Nanobody mutants against an IS110 family transposase

The target is an IS110 family transposase from Lachnospiraceae, possibly a single domain of it, with this sequence: MIIVGIDVAKDKHDCFITNTDGEVLFKSFSFTNKLDGFDELYQKIESVMEDSSKVKVGLEATGHYSYNLLGYLLDKGLPTYVINPLHTNLYRKSL

The starting nanobody, numbered sequentially along its chain rather than by an antibody scheme, is: DVQLVESGGGLVQPGGSLRLSCAASESAFRGHKLAWYRQGPGEQRELVAVIAVGGSTVYADSVKGRFTISRDNAKNMVYLLMSNLRPEDTAVYYCNRVLGTPWGQGTQVTVSS

Predicted structure:
């Protein structure tokens, strides 16, 4: 199972990609809040996924700034969960 | 039976080069994306590079431009050419499928300043 964690911001987002066995696939990196940045993110995800059912994307809710990214991820068929920052901390503990 | 055997590690000075090799069983190799990982002392195992069956590659940002992953489908071999090595590249290096077990013993790379 591939886990993608994204901190949403106005102009760029911070991301990490791991698997559920504790390997780090991509250390924290940034991508712009534009199509070119979204394509860069997807290239990294695609390089390590077997199929979209083996990927979970956690997207921290920060209002309007997440809308384009969320739409992009859903259009790619990636299971995406929008997470409140408080709940994100609790979610990370449960992993 | 899935088997992966890493070799080619050693002690090298900063700025040096090494070529790692991975001999894979047919079941580990055929039809799979293959990857190199590394694990430094006290660290989590991390992806270094991945290569698809068709030959497309993706690298960790920390090694981009310095490392090259390749595969030889006729020999069931995966390689990692490491150039301009730095002390932070010191780790045990493993090859594997992207989501797969078991792991080989790995090969130690030590970059000594």
């Amino acid at each position: 199972m591939i886990i993608v964690g994204i901190d949403v911001a106005k102009d760029k987002h911070d991301c990490f990609i791991t698997n559920t066995d504790g390997e780090v696939l991509f250390k924290s990196f940034s991508f712009t809040n534009k199509l070119d940045g979204f394509d860069e993110l997807y290239q990294k995800i695609e390089s390590v996924m077997e199929d979209s059912s083996k990927v979970k994307v956690g997207l921290e809710a920060t209002g309007h700034y997440s809308y384009n990214l969320l739409g992009y991820l859903l259009d790619k068929g990636l299971p995406t969960y929008v997470i409140n920052p408080l709940h994100t901390n609790l979610y990370r503990k449960s992993l | 039976d899935v088997q992966l055997v890493e070799s080619g590690g050693g002690l090298v000075q900063p700025g040096g080069s090494l070529r790692l090799s991975c001999a894979a069983s047919e079941s580990a190799f055929r039809g799979h994306k293959l990857a190199w990982y590394r694990q430094g002392p006290g660290e989590q195992r991390e992806l270094v590079a991945v290569i698809a069956v068709g030959g497309s590659t993706v690298y960790a940002d920390s090694v981009k431009g310095r490392f090259t992953i390749s595969r030889d489908n006729a020999k069931n071999m995966v390689y990692l050419l490491m150039s301009n090595l730095r002390p932070e590249d010191t780790a045990v290096y493993y090859c594997n499928r992207v989501l797969g077990t078991p792991w080989g013993q790995g090969t130690q790379v030590t970059v000594s300043s």

All structures and binding effects here are computed, not measured, and may be mistaken.

We begin with p.Val50Tyr, and predicted binding is much weaker. In the starting design, Val50 of CDR2 rests against Ser47 in the target's helix. With tyrosine there, the nanobody has no reliable modelled position, so we cannot read off new contacts. A plausible inference is that the ring is too large for the space valine fills.

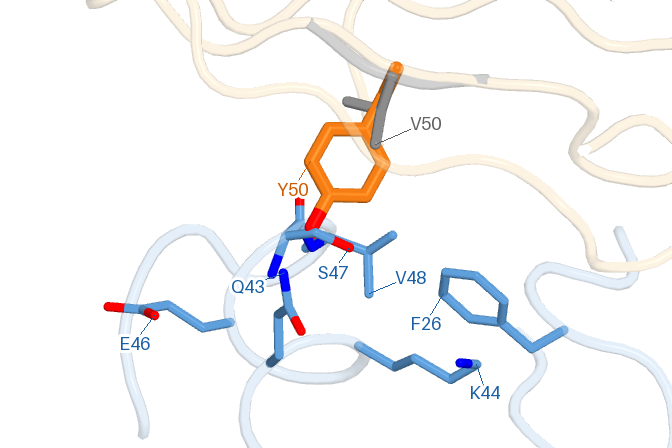
The p.Val50Tyr swap is overlaid on the earlier pose near target Phe26 and Ser47, with the old side chain gray, the new one orange and target residues blue. Here and below, any dashes link polar atoms that lie close in one sampled model; the text goes by what most predictions agree on, which may be fewer bonds.

The mutant p.Lys33Val comes out far behind in the prediction. Lys33, in CDR1, hydrogen-bonds to the backbone of target Glu46, Ser47 and Met49, where the helix ends. Such sites expose carbonyl oxygens that welcome a positive amine. Valine is short and has no side-chain donor, which may be why no convincing complex emerges.

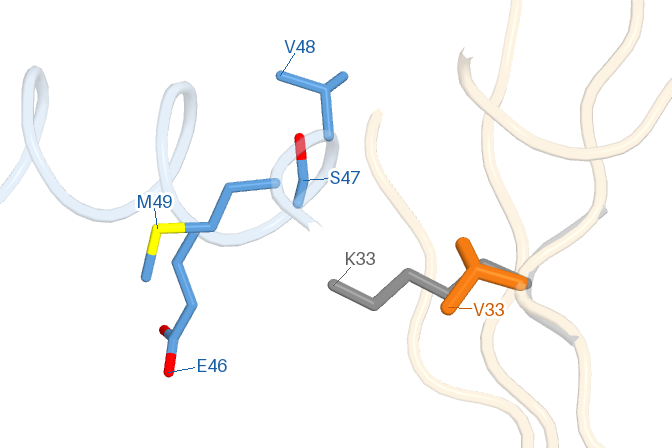
Here p.Lys33Val is superimposed on the earlier pose beside target Glu46, Ser47 and Met49.

At the same position, p.Lys33Tyr is expected to hurt badly, again leaving the pose uncertain. Tyrosine offers length and a hydroxyl, but it is rigid and uncharged. It presumably cannot serve that cluster of target backbone oxygens as a flexible lysine does.

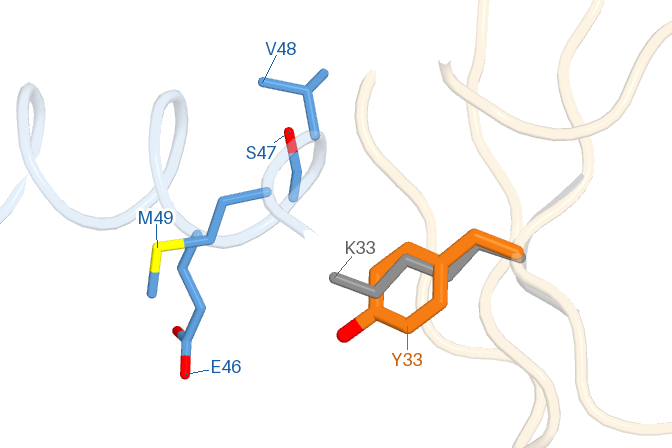
The p.Lys33Tyr swap is set on the earlier pose, with target Glu46 through Met49.

Next, p.Val50Ala + p.Tyr59Met + p.Val98Leu underperforms in silico. In CDR2, Ala50 loses valine's contact with target Ser47, and Met59 gives up tyrosine's faint touch on target Phe26. Framework Leu47 also parts from that phenylalanine, while Leu98 in CDR3 keeps the contact with target Val48. Thinner packing around the CDR2 side could explain the decline, though this mutant cannot apportion blame.

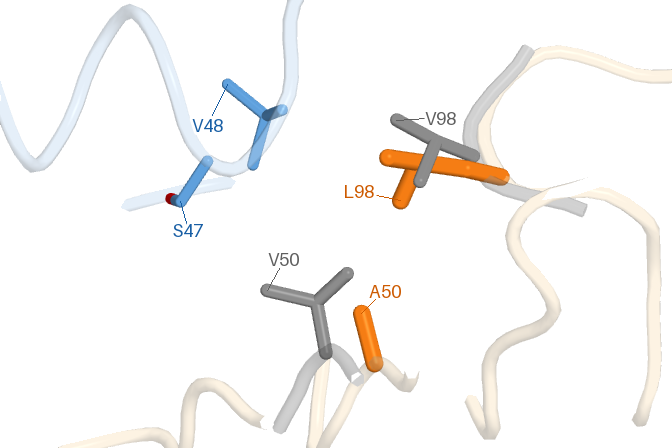
The p.Val98Leu and p.Val50Ala swaps appear with target Ser47 and Val48.

Taken alone, p.Val98Leu leaves predicted binding about the same. Either aliphatic side chain lies against target Val48, so there seems to be room for an extra carbon but no reward for it. That points to the swaps at 50 and 59, singly or together, as the cause of the previous loss. The starting design remains the incumbent.

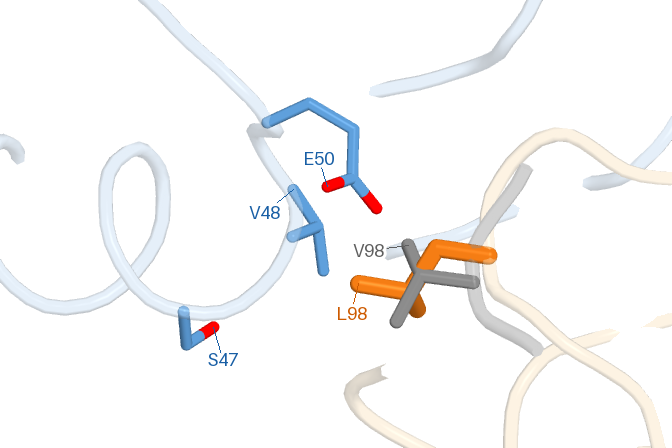
This view shows p.Val98Leu near target Ser47, Val48 and Glu50.

With p.Val50Asn + p.Val58Asn + p.Leu99Tyr, predicted binding is far weaker. In the incumbent, Val50 meets target Ser47, Val58 of CDR2 covers target Phe26 and Ser47, and Leu99 of CDR3 lies against target Ile2 and Glu50. The mutant has no trustworthy pose. Burying polar amides in place of the valines could be costly, but none of these swaps is isolated.

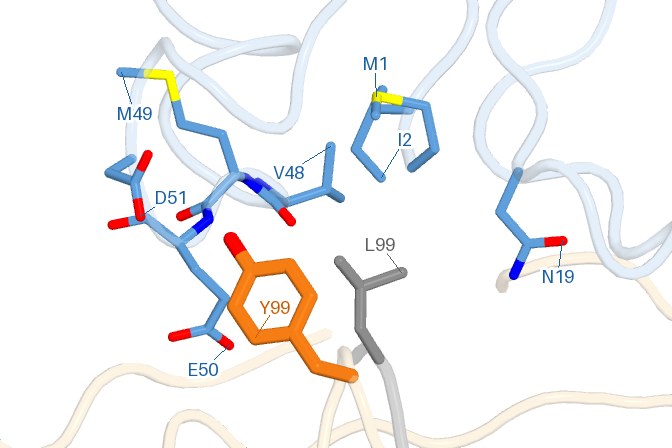
The p.Leu99Tyr swap is overlaid on the earlier pose near target Ile2, Asn19 and Glu50.

The pair p.Val58Tyr + p.Val98Phe also falls far behind in the prediction, with no dependable placement on the target. Val58 sits against target Phe26 and Ser47, and Val98 against target Val48. Aromatic rings may crowd these close contacts, although we cannot say whether one or both are responsible.

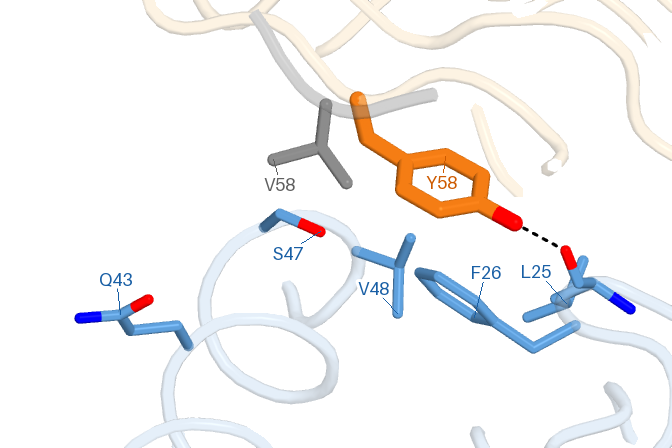
The p.Val58Tyr swap is shown with target Phe26, Gln43 and Ser47.

Now take p.Thr57Ala, which is expected to help and becomes the incumbent. Neither threonine nor alanine at this CDR2 position keeps a steady contact with the target. Elsewhere, binder Lys33 gains packing against target Ser47. The effect may be indirect, perhaps through the shape of CDR2, but the contacts at 57 do not explain it.

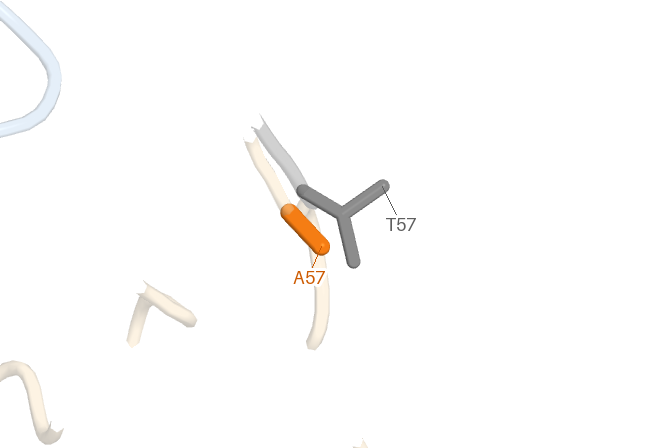
The p.Thr57Ala swap is shown with no target residue close enough to draw.

Against this new incumbent, p.Lys33Leu + p.Val98Pro underperforms severely in silico, and its pose is unresolved. Lys33 now forms a salt bridge with target Glu46, bonds to the backbone of target Glu46 and Met49, and lies against target Ser47. Leucine can supply only the packing. Proline may also distort CDR3 where Val98 meets target Val48, so either swap could contribute.

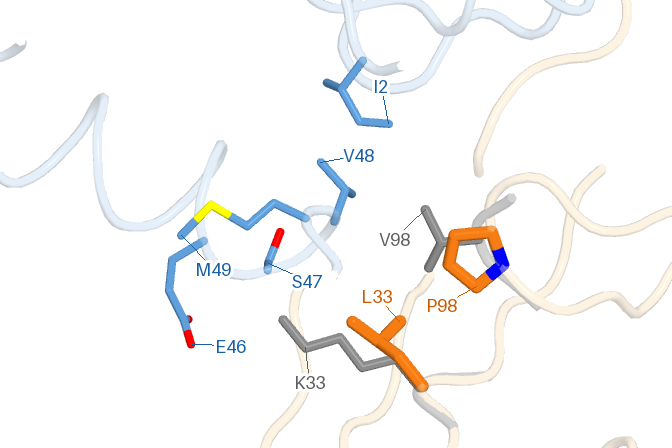
Both p.Lys33Leu and p.Val98Pro are placed on the earlier pose, near target Glu46, Val48 and Met49.

The swap p.Arg30Ser makes little difference to predicted binding. This CDR1 position has no lasting target contact with either residue, so removing its charge apparently costs nothing. The incumbent keeps arginine.

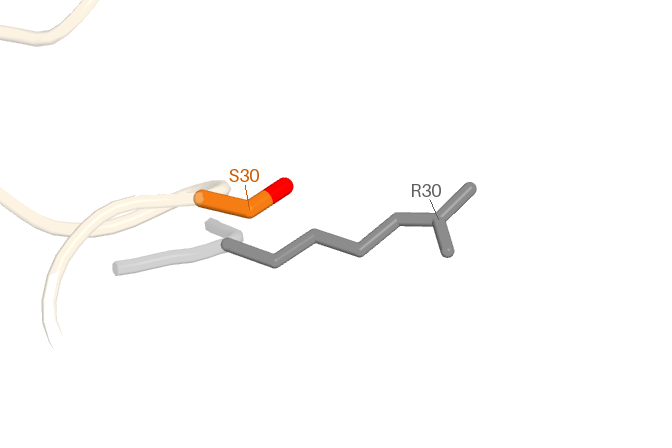
This close-up of p.Arg30Ser has no target residue within drawing range.

For p.Lys33Glu + p.Tyr59Trp + p.Val98Thr, the prediction is much worse, and no credible pose is found. Glutamate puts a negative charge where lysine engaged target Glu46 and nearby backbone oxygens, so repulsion is a reasonable suspect. However, tryptophan also enlarges a residue that only grazed target Phe26, and threonine adds polarity beside target Val48.

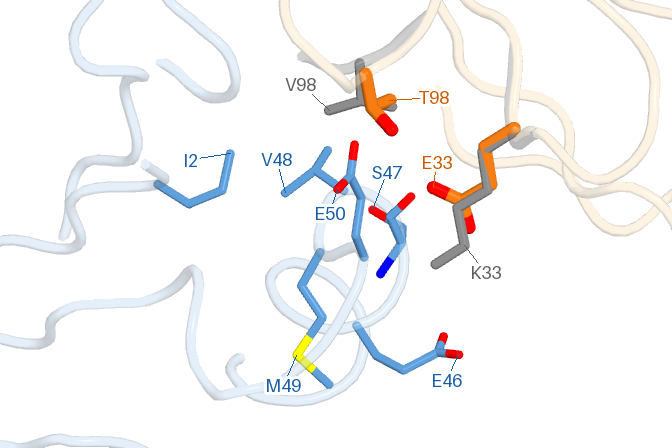
The p.Lys33Glu and p.Val98Thr swaps are overlaid on the earlier pose with target Glu46, Val48 and Met49.

The combination p.Arg30Ser + p.Val58Thr + p.Leu99Asn comes out ahead in the prediction, and all three swaps are carried forward. Ser30 stays clear of the target. Thr58, shaped much like valine, preserves the packing on target Phe26 and Ser47. Leu99 had been lying against target Met1, Ile2 and Asn19, whereas Asn99 only brushes Met1, Asn19 and Asp21. A polar residue may suit this partly polar edge, but the contacts give no clear reason for the gain.

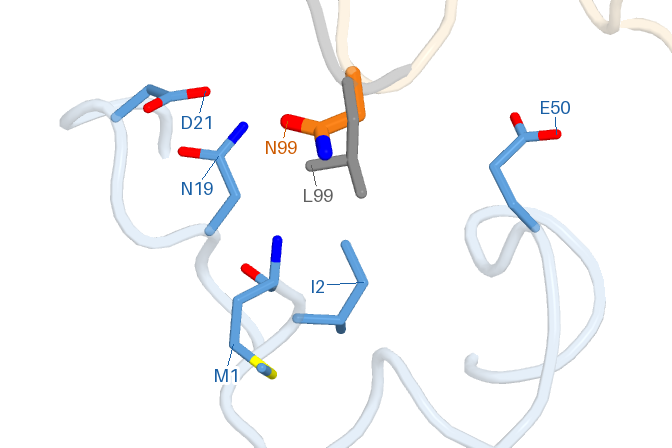
The p.Leu99Asn swap appears among target Met1, Ile2, Asn19, Asp21 and Glu50.

From there, p.Asn99Tyr performs about equally in silico and is not adopted. The ring exchanges asparagine's light touches for packing on target Glu50. Binder Lys33 picks up a salt bridge to target Glu46, while framework Arg45 loses its own to target Glu23, and these changes may offset each other. Since tyrosine is tolerated here, the valine swaps look likelier culprits in the earlier mutant that contained Tyr99.

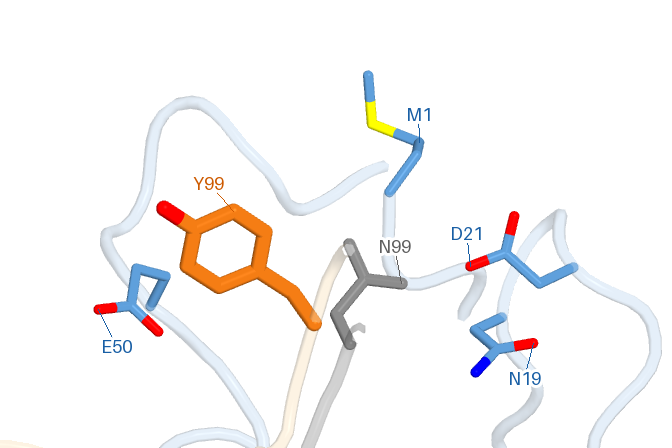
Here p.Asn99Tyr is drawn with target Met1, Asn19, Asp21 and Glu50.

Reverting with p.Thr58Val is expected neither to help nor to hurt. Valine packs on target Phe26 and Ser47, as threonine does, and also reaches target Gln43. Binder Lys33 trades its packing on target Ser47 for a salt bridge with target Glu46, and binder Asn99 bonds to the backbone of target Val48. Compact, branched shape seems to matter more at 58 than the hydroxyl. Thr58 stays.

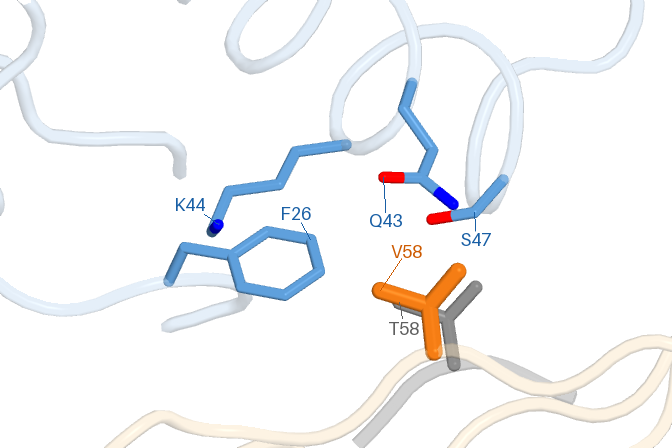
The p.Thr58Val swap is seen beside target Phe26, Gln43 and Ser47.

A broader reversion, p.Ala57Thr + p.Thr58Val + p.Asn99Leu, gives weaker predicted binding. Position 57 still makes no steady contact, Val58 retains target Phe26 and Ser47, and Leu99 settles against target Ile2, Asn19 and Glu50. Because Val58 alone is neutral, the loss probably comes from 57, 99 or both, which fits the earlier benefit of Ala57. Leucine's fuller packing does not rescue the mutant.

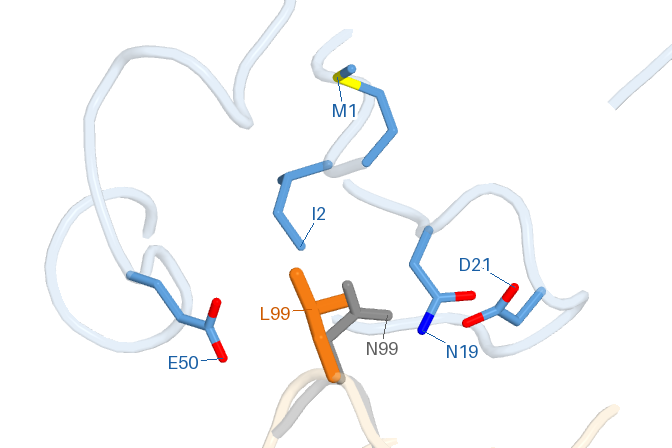
The p.Asn99Leu swap is displayed with target Ile2, Asn19 and Glu50.

With p.Val50Gln, the design drops far behind in the prediction and loses any well-defined pose. A longer, polar side chain replaces the valine resting on target Ser47. Tyrosine alone and mutants containing alanine or asparagine here also fare poorly, suggesting a snug site that favors valine's size and nonpolar surface.

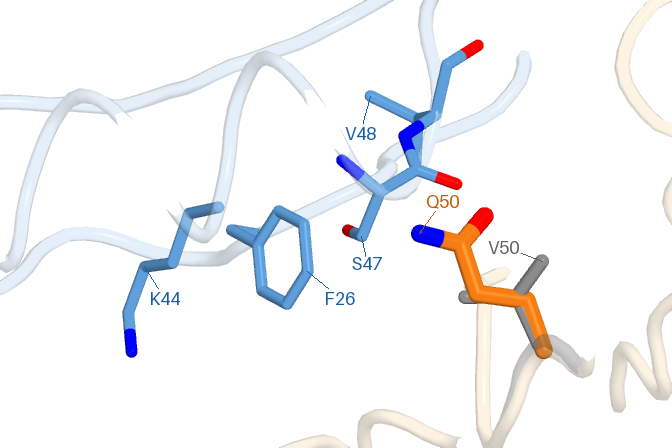
The p.Val50Gln swap is superimposed on the earlier pose near target Phe26, Ser47 and Val48.

Predicted binding holds roughly level with p.Asn99Ile, so the incumbent stands. Isoleucine packs against target Met1 and Ile2, where asparagine made only glancing contacts nearby. Binder Lys33 adds a hydrogen bond to the backbone of target Ser47, and the backbone of binder Val98 bonds to target Asn19. The added contacts bring no clear advantage, but they show that position 99 need not be polar.

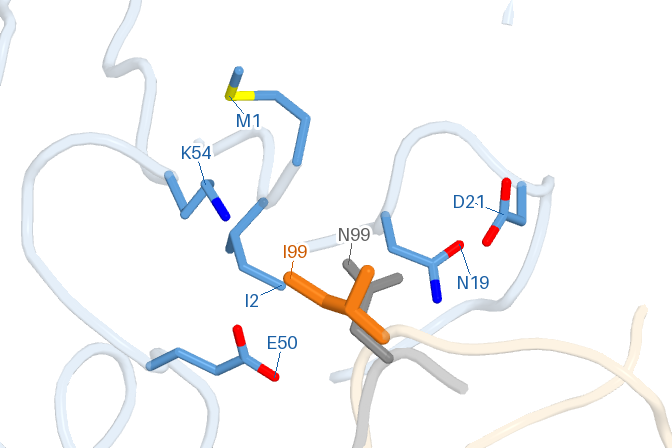
This view places p.Asn99Ile near target Met1, Ile2 and Asn19.

The mutant p.Thr58Ala + p.Val98Ala + p.Asn99Asp is expected to hurt greatly. Ala58 loses target Phe26 and scarcely reaches target Ser47, while Ala98 still meets target Val48. Asp99 brings a negative charge close to target Glu50. Framework Tyr37 gains contact with target Leu25, evidently without compensating. Lost packing and charge repulsion are both plausible causes, and we cannot separate them.

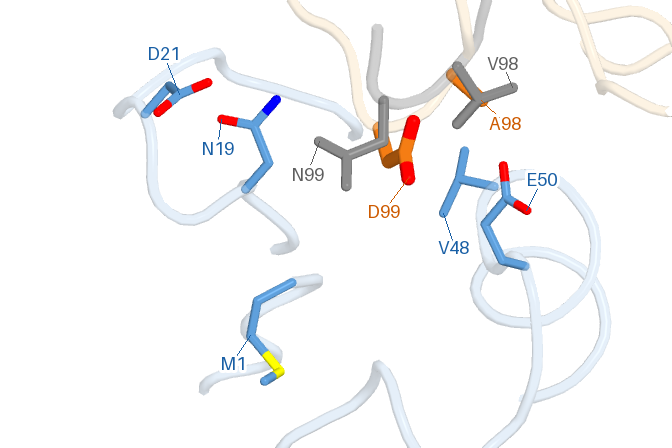
The p.Asn99Asp and p.Val98Ala swaps are shown with target Asp21, Val48 and Glu50.

The pair p.Ser56Tyr + p.Asn99Ser outperforms the incumbent in silico and replaces it. In CDR2, Ser56 had no steady target contact, but Tyr56 extends to pack on Gln43 in the target's helix. Ser99 rests against target Glu50 and hydrogen-bonds to it, a neutral hydroxyl being a natural partner for a carboxylate. Binder Lys33 also gains the salt bridge with target Glu46. Each swap adds a sensible contact, but neither is tested alone, so the credit belongs to the pair.

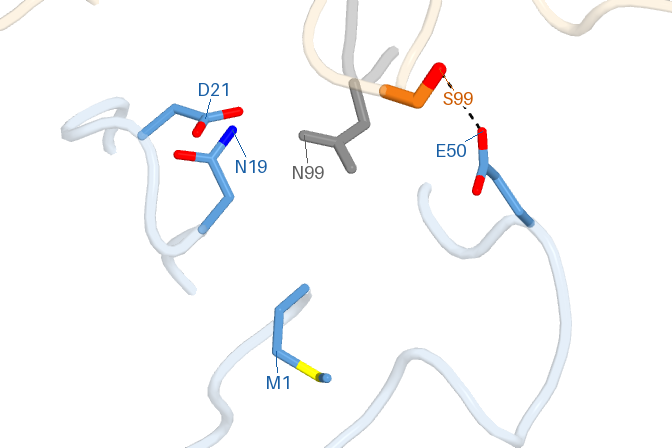
The p.Asn99Ser swap is pictured with target Met1, Asn19, Asp21 and Glu50.

The best design overall therefore carries p.Arg30Ser + p.Ser56Tyr + p.Thr57Ala + p.Val58Thr + p.Leu99Ser. It comes out far ahead of the start in the prediction, with moderate confidence in the modelled interface. Its sequence is: DVQLVESGGGLVQPGGSLRLSCAASESAFSGHKLAWYRQGPGEQRELVAVIAVGGYATYADSVKGRFTISRDNAKNMVYLLMSNLRPEDTAVYYCNRVSGTPWGQGTQVTVSS

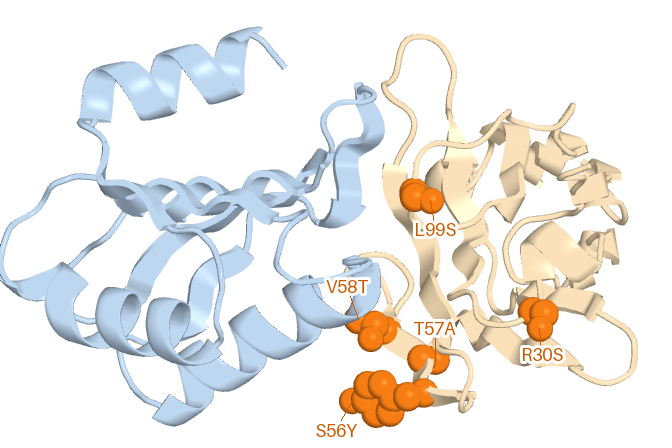
The whole final complex has the target in pale blue, the binder in pale orange and the side chains that differ from the start as orange spheres.

So what does this target want? The predictions favor a nanobody that holds both an exposed strand and the end of a helix. The framework handles the strand: binder Arg45 and Leu47 pair backbone to backbone with target Val24, and Leu47 covers target Leu25 and Phe26. Binder Gln44 rests on target Val24, while Tyr37 and Trp103 meet target Glu23. Salt bridges join binder Arg45 to target Glu23 and binder Glu46 to target Lys27. These framework residues are never varied, so their importance is inferred from the model, and the like-charge pairing of binder Lys64 with target Lys44 is also untested.

At the helix, the predictions favor the binder's long, positive Lys33 against target Glu46 and the neighboring backbone, valine at 50, and a compact threonine or valine at 58. Binder position 98 accepts valine or leucine against target Val48. Alanine at 57 is favored for reasons the contacts leave open, and position 30 appears indifferent to arginine or serine. Position 99 tolerates varied neutral side chains, with the best prediction coming from serine there together with tyrosine at 56. They disfavor replacing Lys33 or Val50 and, less certainly because the swaps come in groups, aromatic bulk at 58 and 98, trimming 58 to alanine, or placing an acid at 99 beside target Glu50.